# Fitting a helical minibinder to an archaeal flavodoxin family protein

A surface that mixes greasy and charged groups poses an awkward problem: a binder has to cover the hydrocarbon without stranding polar atoms away from water. This site, on a flavodoxin family protein from Methanomicrobiales, offered such a mixture, with leucine and valine among acidic residues on a helix and the end of the chain nearby.

Target sequence: MKILALNGSPRGYQSSTRRLLAAACKGASEAGAETKILDICELEIQYCNACGTCYRTGSCILDDDFGMVYGSLLSSDGVIFSSPVYINSVTAQLKTFIDRLADAVHCQRLAGRYGCSISTAGGSHAEEVATYLNSVINTLGGVATGSLGVNIMGDPEAVDSALSMAEALGRDLCDAIGEKRSYPDQEADLLVLRQRMIDLVLANKDEWRSEYEYWESKGVFS

Starting binder sequence: GSNVSEAEGEEMYQIVIEMFMEVMEMIEEGKSAEDLEDMKSKVEGLLAEYEEPAKGSDNEKLFRAIAILKALIFLLSREIRKLQ

Backbone model:
Amino acid sequence: MKILALNGSPRGYQSSTRRLLAAACKGASEAGAETKILDICELEIQYCNACGTCYRTGSCILDDDFGMVYGSLLSSDGVIFSSPVYINSVTAQLKTFIDRLADAVHCQRLAGRYGCSISTAGGSHAEEVATYLNSVINTLGGVATGSLGVNIMGDPEAVDSALSMAEALGRDLCDAIGEKRSYPDQEADLLVLRQRMIDLVLANKDEWRSEYEYWESKGVFS
Amino acid sequence: GSNVSEAEGEEMYQIVIEMFMEVMEMIEEGKSAEDLEDMKSKVEGLLAEYEEPAKGSDNEKLFRAIAILKALIFLLSREIRKLQ
């Protein structure tokens, strides 16, 4: 069982968000998972240029670190997204990676997979940003198992007090994967999204050759 | 006009979630094409029942329920074709 954990903080190793992410990975490891943390700020990930080449060919034309992260994401059983709150949202670093995932949206590449999300805020909105990150997991075709948002509010103990909850979040992610746990409300919405993406790719089959061939290989057109 | 109440929309949505779970179980258990066609007819009937009150409504749960019913029809159609 492989879990990919993404740290969106530009502060990397010094981030309060990373401390909670590491705790979630500790919980996942105790449940038997192999975990890998990637600090997005240490990677070269350019802005998406909206060229659509990945839909046609299966690969982005930009020569940077995106391909390595995307390959890791697609080979993982689960994902943990994490970001501090920067002006009511995720960091630009993490959003730049997310913006390049259109192929994963069109092809629902996290279908059958699980994820969870972590956010920290100096002030407020941590829960909202963690919920947004769970919606990203759903948009990619995956099931969100939970989230943890921590509003620090100047409390020096806020992160320490949340470490056990982060560990439990990571353990629960692994339990959900192993159980193939059912989340009927999310799964029903994912069925709707999956059909919408199949229809969209079919409508563009002459141009989006790689993505059409992907869905064809899944038997959805026969 | 008359609206679907928040409580009514929630009930209609829960009925559809239960139907979704039943369909997924039938497919996993390998039910016959005849069983799947019978279920598809039930889904189509419920969709027709729900579409009429939706015409004058802004109830979000009702619209989610309708979207799920339509997606179930596509899923069942595909599974039936695999068995024929």

The 84-residue binder met the target through its first and third helices. Every mutation below is in the binder, and every residue numbered 184 or above belongs to the target. The structures and binding effects, however believable, were all computed rather than measured.

## F74L

The F74L candidate ranked about level with the starting design and was not kept. On the binder's third helix, leucine rested against the target's Gln195 just as phenylalanine had, suggesting that this contact did not require a ring.

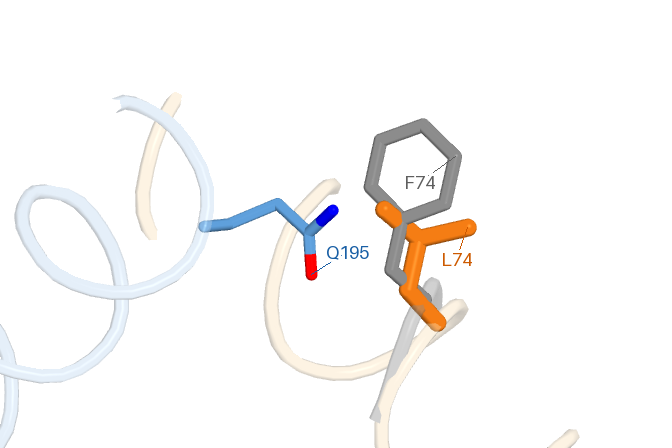
F74L beside Gln195, with the old side chain in gray, the new one in orange and the target in blue. Throughout, dashed lines are the polar contacts of just the one model drawn; some don't hold up in repeat predictions, and the text doesn't count them.

## A71S

Predicted affinity fell with A71S. The methyl group of Ala71, on the third helix, had nestled against the target's Leu191 and Val192, and the serine version could not be placed reliably. A hydroxyl is probably costly to bury between hydrocarbon side chains.

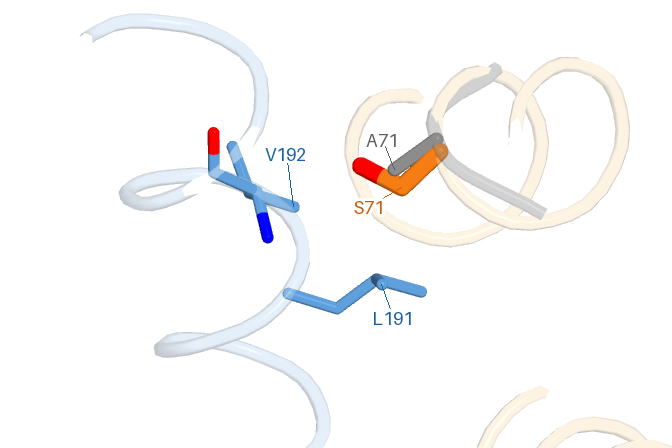
A71S overlaid on the earlier design's pose, with target Leu191 and Val192.

## I17N, M21I and F74M

Together, I17N, M21I and F74M underperformed the start in silico. On the first helix, Ile17 had skimmed the target's Pro184, Asp185 and Ala188 and Met21 had leaned on Pro184, while Phe74 met Gln195. The candidate's binding position was uncertain, and no single mutation could be blamed.

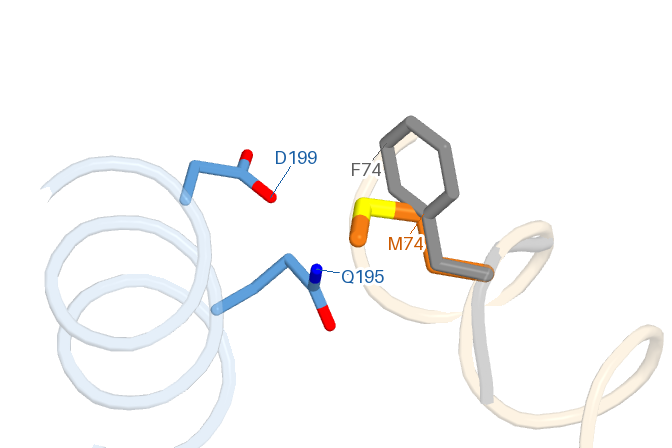
F74M overlaid on the earlier design's pose, near target Gln195 and Asp199.

## I17N, F20Y and R64K

The combination of I17N, F20Y and R64K ranked lower than the start. Phe20 had covered the target's Glu187, Ala188 and Leu191, and Arg64 had formed a salt bridge with Asp189. Added polarity at positions 17 and 20, or lysine's shorter reach, might have hurt, but no dependable model of the complex emerged.

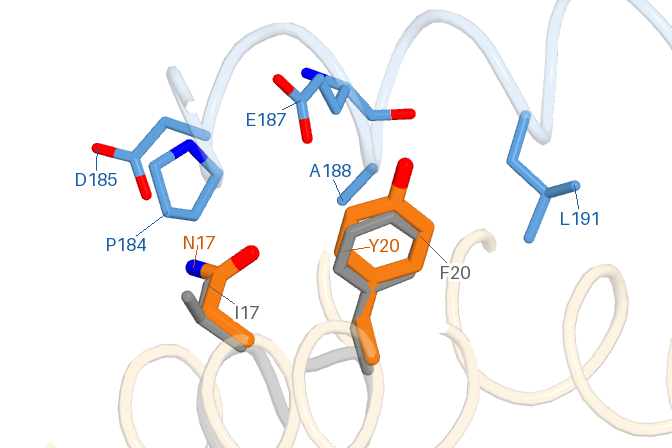
F20Y and I17N superimposed on the earlier pose, facing target Pro184, Asp185, Glu187, Ala188 and Leu191.

## L75V

With L75V, predicted affinity fell. Leu75 had reached from the third helix to the target's Leu191, and the variant's placement was unclear. Valine is shorter and less comfortable in a helix, and either property could account for the loss.

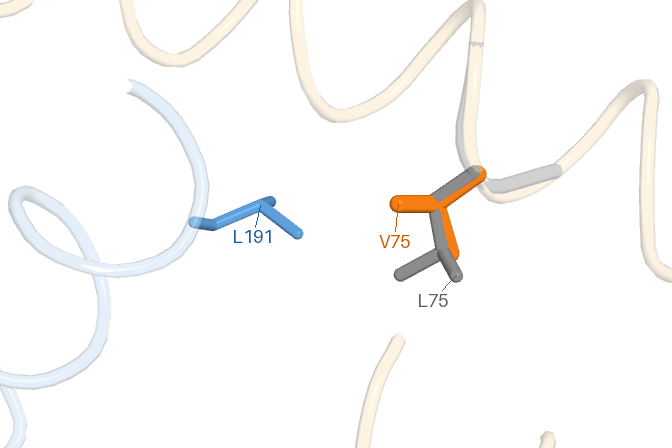
L75V laid over the earlier pose, next to target Leu191.

## A71E

A71E underperformed the starting design in silico. No trustworthy pose resulted, but alanine's snug position against the target's Leu191 and Val192 suggested a reason: glutamate would bring both bulk and charge into a tight, nonpolar spot.

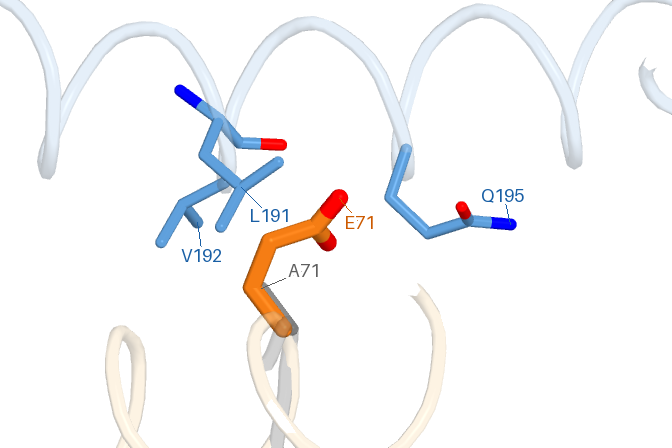
A71E superimposed on the earlier pose, among target Leu191, Val192 and Gln195.

## R78Q

R78Q ranked far higher than the start and became the best design so far. Arginine, late in the third helix, had simply lain against Val220 in the target's terminal loop. Glutamine kept that contact and added a hydrogen bond to the Val220 backbone, so its shorter, neutral amide seemed better matched to the loop.

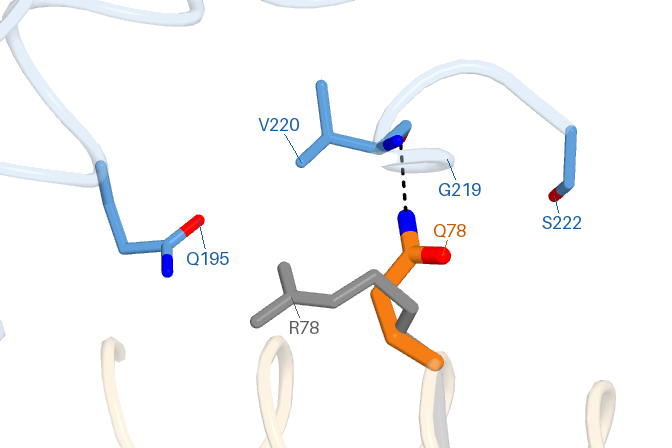
R78Q with target Gln195, Gly219, Val220 and Ser222.

## R81K

Adding R81K left predicted affinity essentially unchanged, and the mutation was dropped. Near the end of the third helix, arginine and lysine each only grazed the target's Ser222, preserving the charge and altering little else.

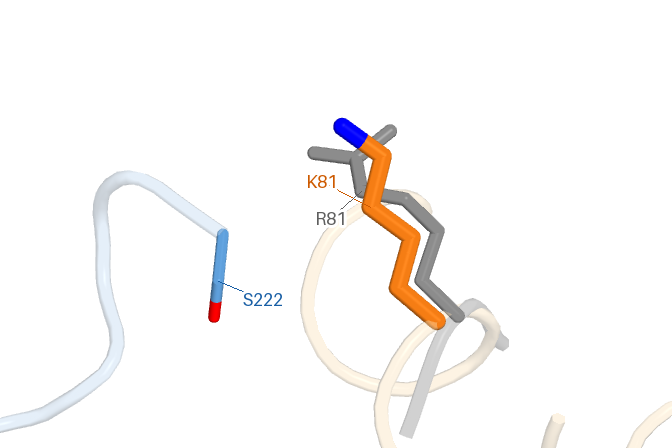
R81K beside target Ser222.

## I17L, F74Y and R81S

A candidate carrying I17L, F74Y and R81S roughly tied with the best design so far and was set aside. Leu17 sat more closely against the target's Pro184 and Asp185, Tyr74 still met Gln195, and Ser81 hardly reached Ser222. Gln78, meanwhile, lost its packing against Val220, so gains and losses may have cancelled.

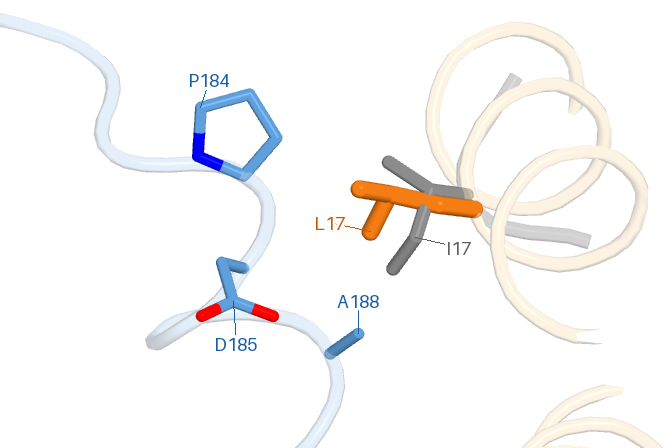
I17L facing target Pro184, Asp185 and Ala188.

## F74L alongside Gln78

This time F74L outperformed the best design so far in silico, and it was carried forward with R78Q. Leucine again preserved the contact with the target's Gln195, but now the binder's Gln78 also gained a hydrogen bond to that residue. Removing the ring may have let the amides meet, which would explain why the mutation made no real difference alongside Arg78.

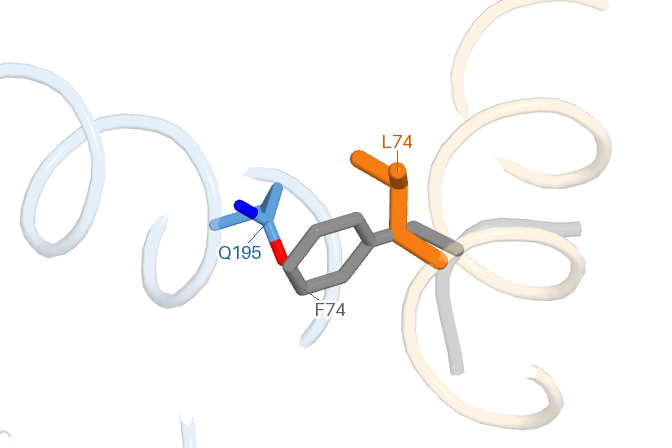
F74L next to target Gln195.

## A67D, L74F and K82Q

Predicted affinity fell when A67D, L74F and K82Q were combined. Asp67 maintained alanine's contact with the target's Val192 and gained a salt bridge to Arg196. However, Gln78 lost its bond to Gln195, and Gln82 merely brushed Gly219, whereas Lys82 had pressed against it and hydrogen-bonded to the Lys218 backbone. Those losses apparently outweighed the new charge pair.

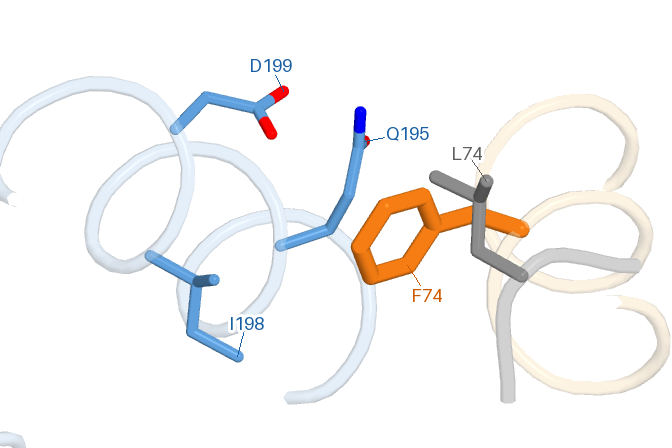
L74F with target Gln195, Ile198 and Asp199.

## Y13K

The Y13K candidate ranked lower. Tyr13, on the first helix, had both lain against the target's Asp185 and hydrogen-bonded to it, while lysine scarcely reached it. The binder's Arg64 picked up a salt bridge and a backbone hydrogen bond with Asp185, but Lys82 lost its packing against Gly219. An opposite charge seemed a poor substitute for a well-placed ring and hydroxyl.

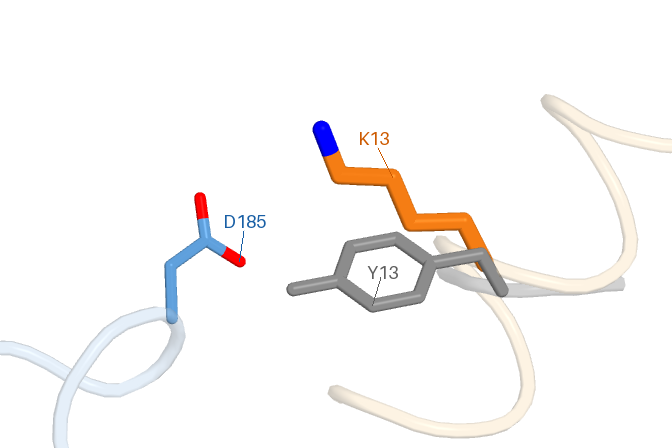
Y13K beside target Asp185.

## A71G

Predicted affinity fell sharply with A71G. Lacking the methyl group, glycine lost the target's Val192 and only grazed Leu191. The hydrogen bond from Tyr13 to Asp185 also vanished, as did the packing of Gln78 and Lys82 against the target's terminal loop. Glycine probably left a cavity and may have loosened the helix.

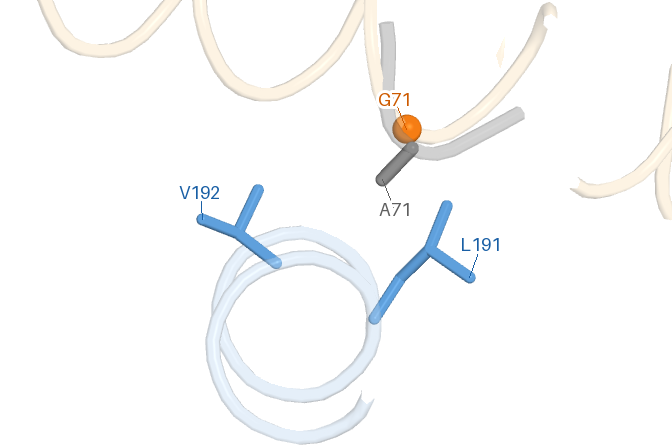
A71G opposite target Leu191 and Val192.

## I17V

I17V underperformed by a wide margin in silico. Valine actually made firmer contact with the target's Pro184 and Asp185 than isoleucine had. Yet Tyr13 traded its original Asp185 contacts for hydrogen bonds to that residue's backbone and to Asp189, and Gln78 lost its bond to Gln195. The binder may have shifted, although the contacts did not fully explain so large a drop.

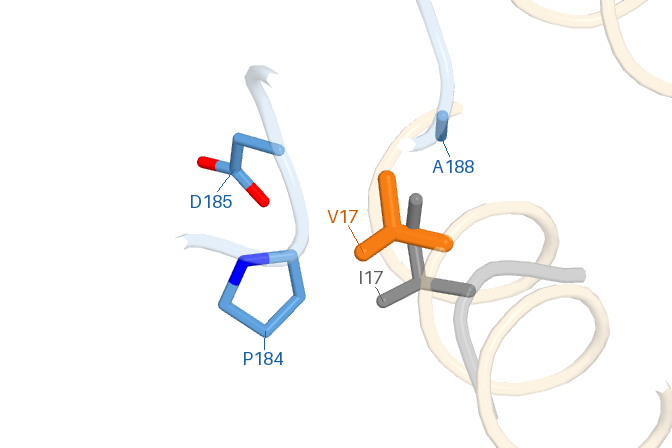
I17V near target Pro184, Asp185 and Ala188.

## E60Q, L74K and R81K

Predicted affinity rose with E60Q, L74K and R81K, and all three were kept. Lys74 still lay along the target's Gln195 and added a salt bridge to Asp199, a natural role for a hydrocarbon stem with a charged tip. Lys81 retained the Ser222 contact that arginine made in the preceding design and added a hydrogen bond to its backbone. Position 60 had no lasting target contact before or after. The credit could not be divided, though R81K alone had been neutral earlier.

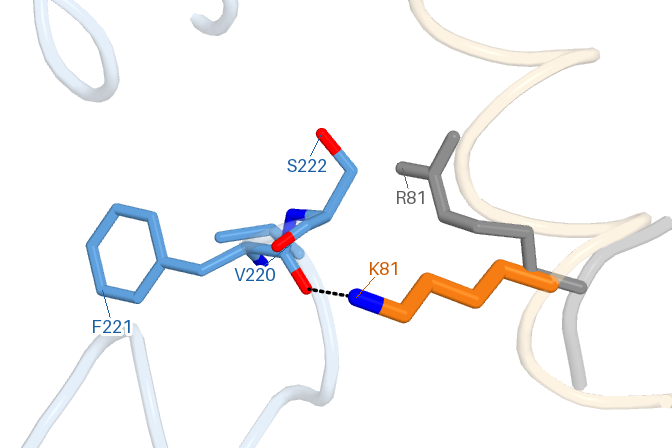
R81K with target Val220, Phe221 and Ser222.

## L75Y

L75Y made little difference to the ranking, so leucine stayed. Tyrosine met the target's Leu191 as leucine had. Given the valine result, this position seemed to tolerate extra bulk better than a short, branched side chain.

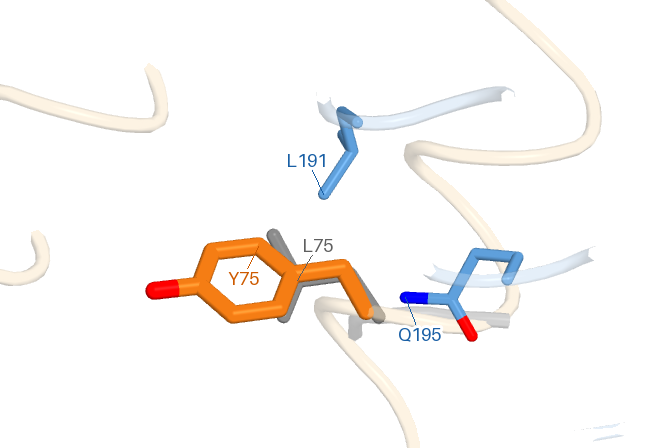
L75Y near target Leu191 and Gln195.

## F20Q

The F20Q candidate ranked far lower. Where the phenyl ring had spanned the target's Glu187, Ala188 and Leu191, glutamine held only Ala188. A flexible, polar side chain presumably could not replace that broad nonpolar cover.

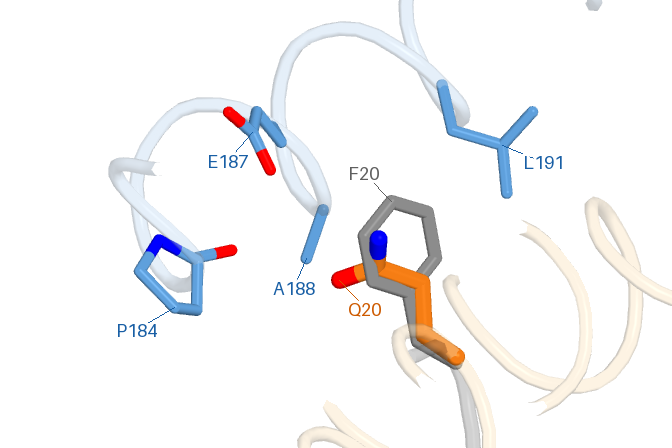
F20Q facing target Pro184, Glu187, Ala188 and Leu191.

## N59S, Q78F and K81R

With N59S, Q78F and K81R, predicted affinity fell steeply. Phe78 still touched the target's Val220 but could not hydrogen-bond to Gln195, and Arg81 lost the backbone bond to Ser222, only skimming it. Position 59, in a binder loop, made no steady target contact either way. Although the Ala71 backbone gained a bond to Gln195, the links from Tyr13 to Asp185 and Lys82 to Lys218 lost their hydrogen bonds, and Ile68 left Val192. This widespread disruption could not be assigned to one mutation.

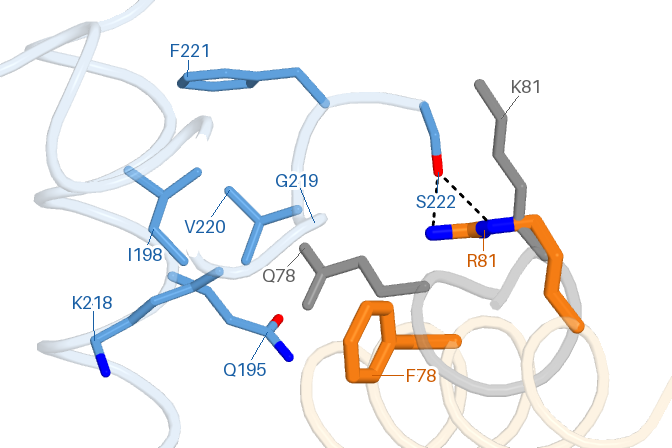
Q78F and K81R with target Gln195, Ile198 and Lys218 through Ser222.

## The design with E60Q, F74K, R78Q and R81K

The best design overall carried E60Q, F74K, R78Q and R81K. It ranked far higher than the start, and its interface was predicted with confidence.

Final binder sequence: GSNVSEAEGEEMYQIVIEMFMEVMEMIEEGKSAEDLEDMKSKVEGLLAEYEEPAKGSDNQKLFRAIAILKALIKLLSQEIKKLQ

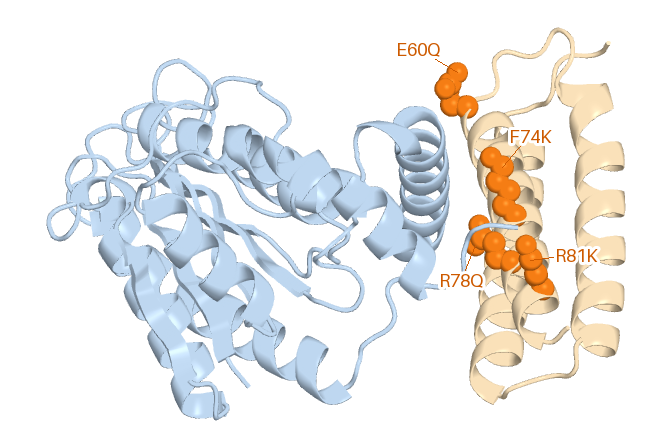
The whole final complex, with the target pale blue, the binder pale orange and the side chains changed from the start as orange spheres.

## What this target wants from a binder

The predictions favored a nonpolar center over the target's Ala188, Leu191 and Val192, supplied by the binder's Phe20, Ala67, Ile68, Ala71, Leu72 and Leu75. Alanine at 71 outranked glycine, serine and glutamate. Position 20 did best with phenylalanine, while 75 accepted leucine or tyrosine. Beside this center, Ile17 and Met21 covered the target's Pro184.

Around the rim, the models preferred polar side chains that reached a specific partner. From binder to target, Tyr13 paired with Asp185, Arg64 with Asp189, Lys74 with Asp199 and Gln78 with Gln195, while Lys81 and Lys82 bonded to backbone near the target's end. Glutamine at 78 gave the largest predicted gain from a single mutation, whereas the evidence for Lys74 and Lys81 came from a combined change.

The predictions argued against polar groups in the center, shorter side chains at 17, 71 or 75, and trading Tyr13 for lysine simply because an acid lay nearby.